# Variants of an antibody Fv against 5-carboxymethyl-2-hydroxymuconate isomerase

The target is 5-carboxymethyl-2-hydroxymuconate isomerase from Streptomycetaceae.

Target sequence: MPHLTVEYSANTAGSFDPRSLAEDLHQAVVTIAGGRAGGCKTRFVRQDEVYIADGSPHYAMVHLEIALLSGRTAETKRALSAAAIDLLRRHVAPMPRFEVQCSVDIRDLDGDAYARHDEPRTEQ

Starting Fv, numbered sequentially along each chain: VH: QVQLVQSGAEVKKPGASVKVSCKGSGYTSLVFLIHWVRQAPGQRLEWIGEIFFLIGATKYNQKFKGRVTLTVDISASTAYMELSSLRSEDTAVYYCARVRFNIRKDDLEVIWGQGTLVTVSS VL: DVVMTQSPLSLPVTPGEPASISCRSSQSLDDDYGYTNLNWYLQKPGQSPQLLIYGASNRASGVPDRFSGSGSGTDFTLKISRVEAEDVGVYYCMQTLEVPHTFGQGTKVEIK

All structures and binding outcomes here are computed predictions, not measurements.

1. Heavy I55G leaves predicted affinity about unchanged. In CDR-H2, Ile55 rests against target Ala79, Ala82 and Ala83. Glycine gives up this packing, but its backbone hydrogen-bonds to target Asp86, and heavy Val31, Phe52 and Leu54 each add a contact, which may compensate. The starting Fv remains the parent sequence.

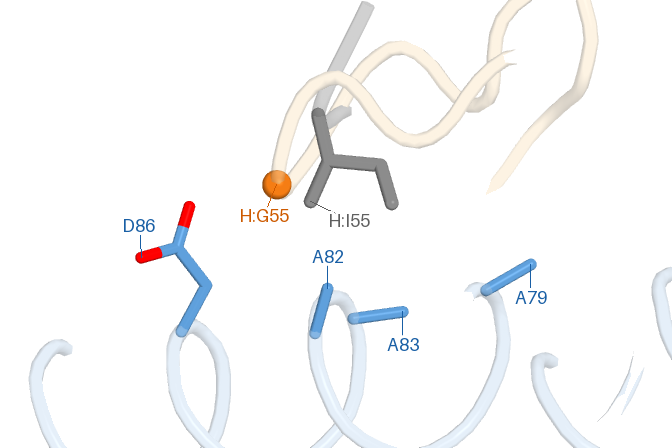
Heavy I55G, with the old residue in gray, the new one in orange, and target Ala79, Ala82, Ala83 and Asp86 in blue. Here and below, any dashes link polar atoms that lie close in one sampled model; a bond that most other predictions lack is treated as absent in the text.

2. Heavy F52V with light Y35N gives a predicted gain. Heavy Phe52 touches target Thr31, Ile32 and Ala83, whereas valine keeps only Ile32. In CDR-L1, Tyr35 lies against target Arg36, which asparagine only grazes. Meanwhile heavy Val31, Leu54 and Ala57 reach target Leu87, Asp86 and Ala79, respectively. Removing bulk may let the Fv settle against that helix, though neither edit is tested alone. This mutant becomes the parent sequence.

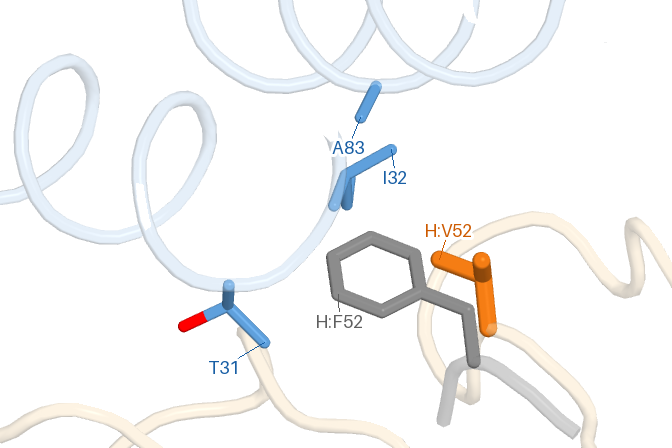
Heavy F52V beside target Thr31, Ile32 and Ala83.

3. With heavy L30D and light Y33L, predicted affinity falls sharply. Heavy Leu30 in CDR-H1 hardly meets the target, but aspartate brings a negative charge close to target Asp24. Light Leu33 still touches target Leu69 and Arg72, yet lacks the tyrosine's hydrogen bonds and its contact with target Met1. Charge repulsion and loss of the ring could both contribute, and the edits are dropped.

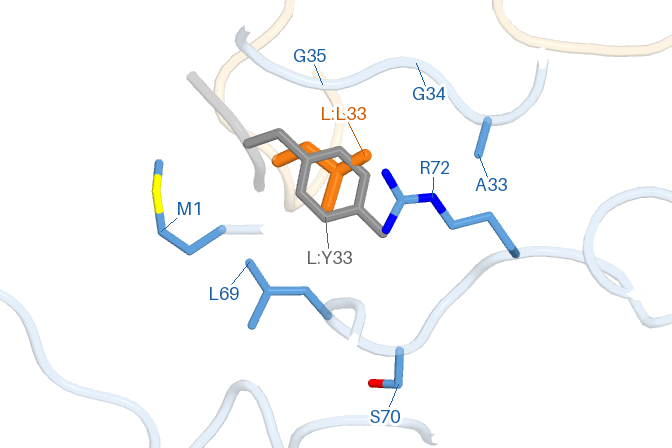
Light Y33L with target Met1, Leu69, Ser70 and Arg72.

4. Heavy F101L with light G34A is predicted to bind about as well as the parent sequence, which is kept. In CDR-H3, leucine retains the phenylalanine's contact with target Val30 and loses Ala37, while the backbone hydrogen bond shifts from target Thr31 to Gln27. Light residue 34 bonds to target Arg36 through its backbone as either glycine or alanine.

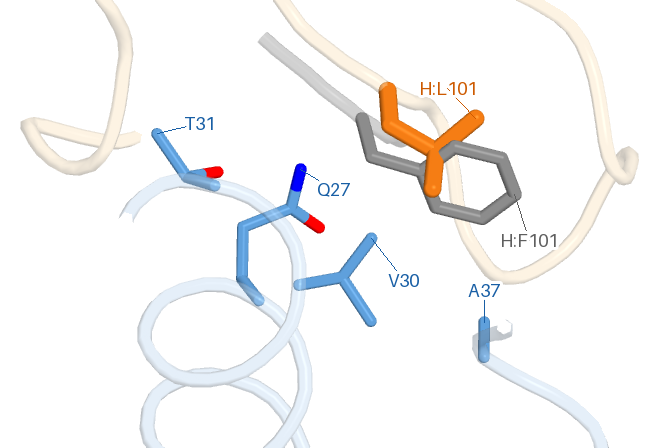
Heavy F101L among target Gln27, Val30, Thr31 and Ala37.

5. Heavy F101L alone has little effect on predicted affinity and is not retained. Leucine again holds target Val30 and bonds to Gln27 through its backbone. A smaller hydrophobic residue therefore seems sufficient here, and the previous mutant probably did not conceal two opposing effects.

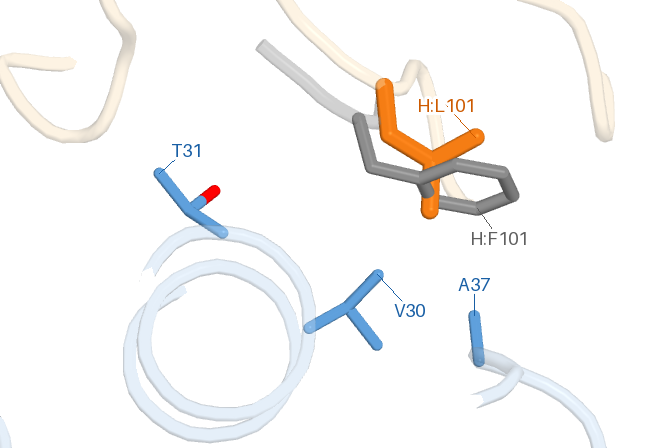
Heavy F101L near target Val30, Thr31 and Ala37.

6. The heavy L54W/I103L mutant is expected to be a weaker binder. Heavy Leu54 spans target Ala83, Asp86, Leu87 and Arg90; tryptophan adds a hydrogen bond to Asp86 but loses Arg90. Heavy Leu103 meets the same target residues as isoleucine: His26, Gln27 and Ala37. Elsewhere, heavy Val31 leaves target Leu87, and heavy Arg104 loses its salt bridge to target Glu23. Either new shape may fit less well, and neither is kept.

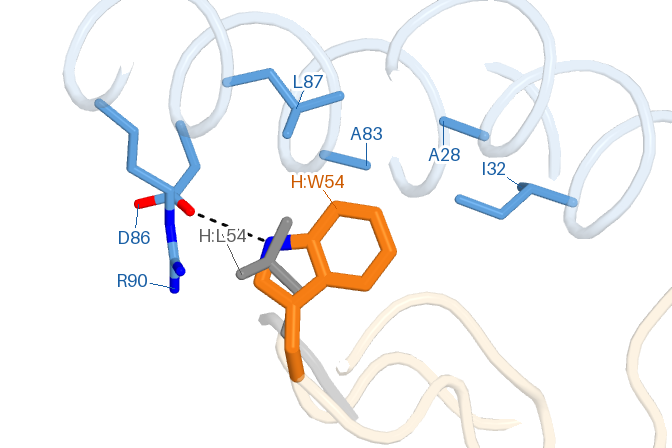
Heavy L54W against target Ala83, Asp86, Leu87 and Arg90.

7. With heavy I103F, predicted affinity rises. Phenylalanine preserves the isoleucine's contacts with target His26, Gln27 and Ala37 and extends to Val30. The broader ring probably covers this patch more fully, which appears to outweigh a few heavy-chain contacts lost elsewhere. The edit joins the parent sequence.

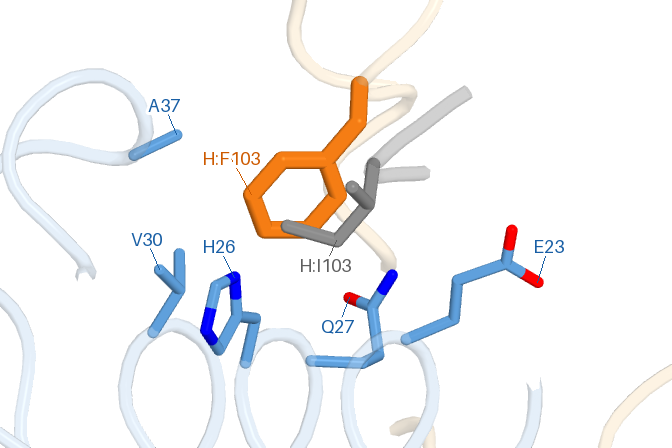
Heavy I103F with target His26, Gln27, Val30 and Ala37.

8. Light G34R produces no clear change in predicted affinity. Glycine only brushes target Arg36 in the current parent sequence, while arginine forms a backbone hydrogen bond to it. Such a bond needs no particular side chain, so the long charged group seems to add little. Glycine stays.

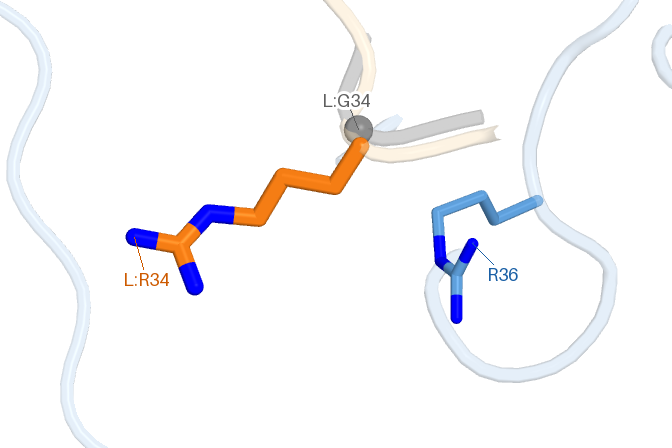
Light G34R next to target Arg36.

9. Heavy L30G/F103Q brings a large predicted loss. Gln103 hydrogen-bonds to the backbone of target Glu23 but abandons the ring's packing on His26, Gln27, Val30 and Ala37. Heavy Phe101 also leaves target Val30. Uncovering this patch is a plausible cause, although glycine at the peripheral heavy position 30 might also loosen CDR-H1. Both edits are discarded.

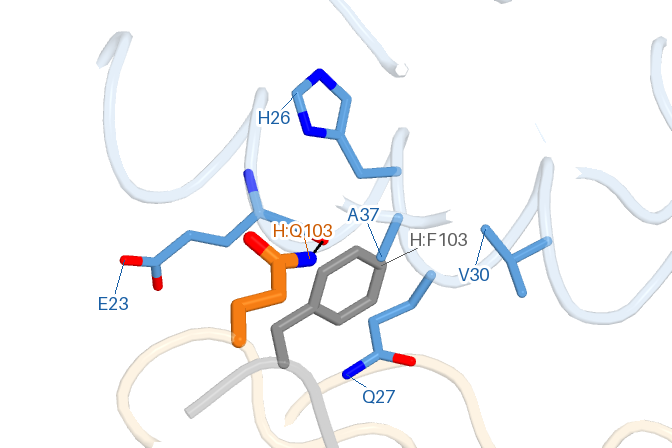
Heavy F103Q with target Glu23, His26, Gln27, Val30 and Ala37.

10. For heavy A57Y with light G34D, predicted affinity holds steady. Tyrosine turns the alanine's marginal contact with target Ala79 into packing, while light residue 34 trades a glancing contact with target Arg36 for one with Arg116. The aspartate forms no salt bridge with either arginine. The parent sequence is unchanged.

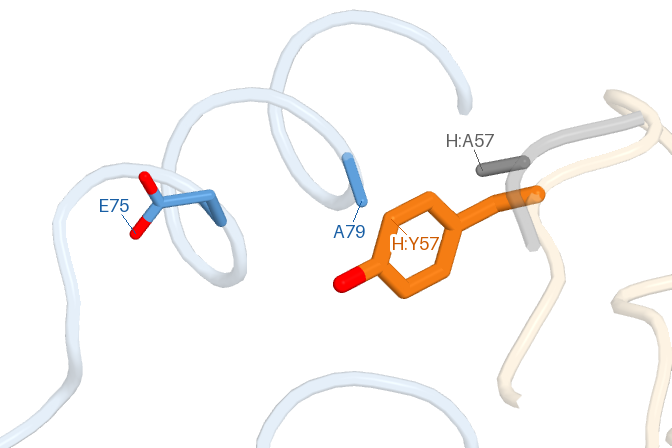
Heavy A57Y near target Glu75 and Ala79.

11. Light N35T is neutral in the prediction. Asparagine only skims target Gly35 and Arg36, and threonine makes no consistent contact, so there appears to be little to lose in this exchange. Asparagine is kept.

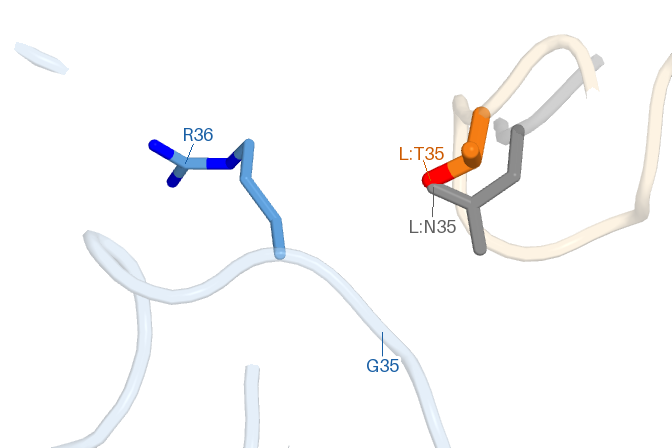
Light N35T beside target Gly35 and Arg36.

12. Heavy R104A leaves predicted affinity much as it is and is not carried forward. Although Arg104 pairs with target Glu23 in the starting Fv, it has no stable partner in the current parent sequence, and neither does alanine. That salt bridge seems dispensable in this background.

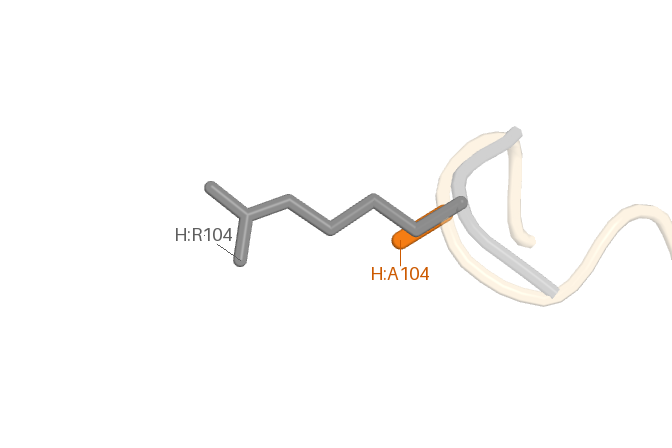
Heavy R104A, with no target residue close enough to draw.

13. Heavy D107T with light Y33F is expected to make a stronger binder. Heavy residue 107 has no lasting target contact in either form. Light Phe33 loses the tyrosine's hydrogen bonds to the backbone of target Ser70 and Arg72, but keeps packing against Leu69 and Arg72 and adds Gly71. Heavy Leu33 also regains target Thr31. The ring may matter more than its hydroxyl, though removing a charge from CDR-H3 could help indirectly. Both edits enter the parent sequence.

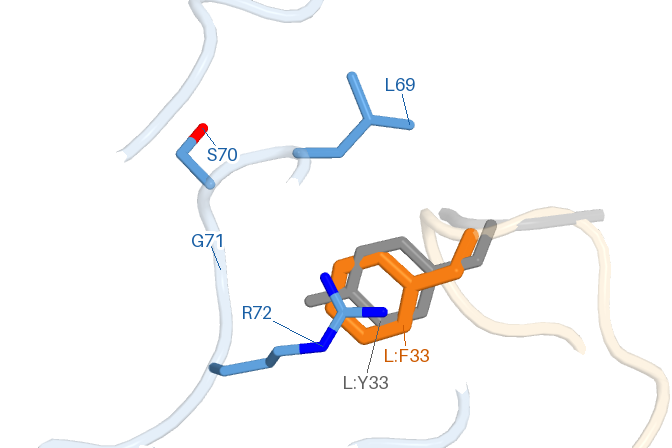
Light Y33F against target Leu69, Ser70, Gly71 and Arg72.

14. In the heavy L30D/L54Y mutant, predicted affinity falls steeply. Aspartate again replaces a barely engaged leucine and approaches the like charge of target Asp24. Tyr54 loses all the leucine's packing on target Ala83, Asp86, Leu87 and Arg90, and heavy Ser29 and Val31 both release target Asp24. Repulsion, a poorly accommodated ring or both may be responsible. Neither edit is retained.

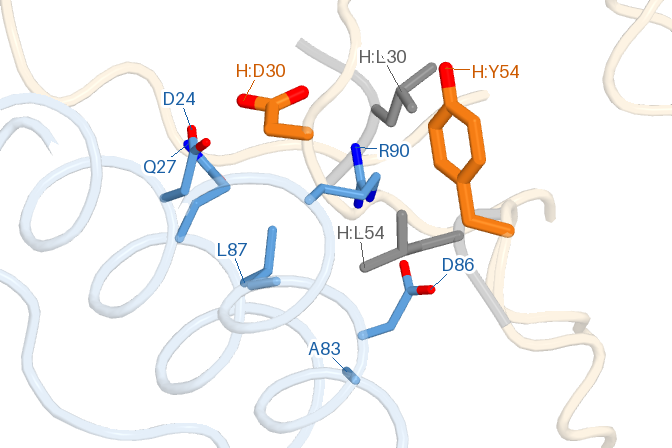
Heavy L30D/L54Y with target Asp24, Gln27, Ala83, Asp86, Leu87 and Arg90.

15. Heavy I55T/F101P results in a large predicted loss. Of the isoleucine's contacts with target Ala79, Ala82, Ala83 and Asp86, threonine keeps only Ala83. Proline retains target Gln27 and Val30 but exchanges Ala37 for Thr31, and hydrogen bonds from other loops to target Asp24 and Arg36 disappear. Since heavy Gly55 and Leu101 were tolerated earlier, lost packing is an incomplete explanation. Proline may constrain CDR-H3, but its effect is not isolated. The parent sequence stands.

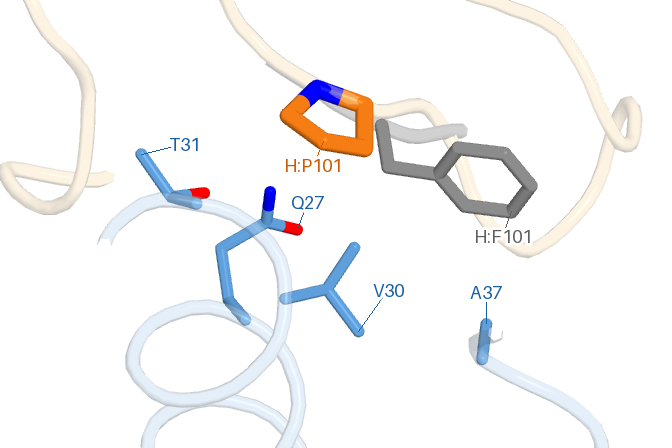
Heavy F101P among target Gln27, Val30, Thr31 and Ala37.

The best design is mutant 13, which carries heavy F52V/I103F/D107T and light Y33F/Y35N and is predicted to bind far more strongly than the starting Fv.

Final sequence: VH: QVQLVQSGAEVKKPGASVKVSCKGSGYTSLVFLIHWVRQAPGQRLEWIGEIVFLIGATKYNQKFKGRVTLTVDISASTAYMELSSLRSEDTAVYYCARVRFNFRKDTLEVIWGQGTLVTVSS VL: DVVMTQSPLSLPVTPGEPASISCRSSQSLDDDFGNTNLNWYLQKPGQSPQLLIYGASNRASGVPDRFSGSGSGTDFTLKISRVEAEDVGVYYCMQTLEVPHTFGQGTKVEIK

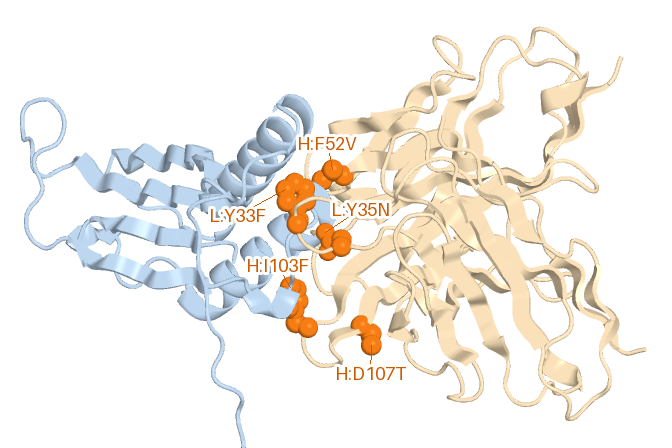
The final complex, with the target in pale blue, the Fv in pale orange and the side chains that differ from the start as orange spheres.

Against this target, the predictions favor hydrophobic side chains fitted to two helical surfaces and a nearby loop. The clearest preference is phenylalanine at heavy 103, covering target His26, Gln27, Val30 and Ala37, beside phenylalanine or leucine at heavy 101. Heavy Val31, Leu33 and Val52 add packing along the helix from target Asp24 to Ile32. Heavy Leu54 and Ile55 cover the helix from target Ala79 to Arg90, although position 55 accepts glycine in the starting Fv. At light 33, the favored designs place an aromatic ring against target Leu69 and Arg72, with no need for a hydroxyl. Smaller residues at heavy 52 and light 35 are favored as a pair, as is heavy Thr107 with light Phe33, while heavy 57, heavy 104 and light 34 tolerate the replacements tried.

The predictions disfavor aspartate at heavy 30, near target Asp24, as well as glycine there. They also count against bulky aromatics at heavy 54, leucine or glutamine at heavy 103, leucine at light 33, and heavy Thr55 with Pro101. Each of these cautions comes from a double mutant, so the cost of any one edit remains uncertain.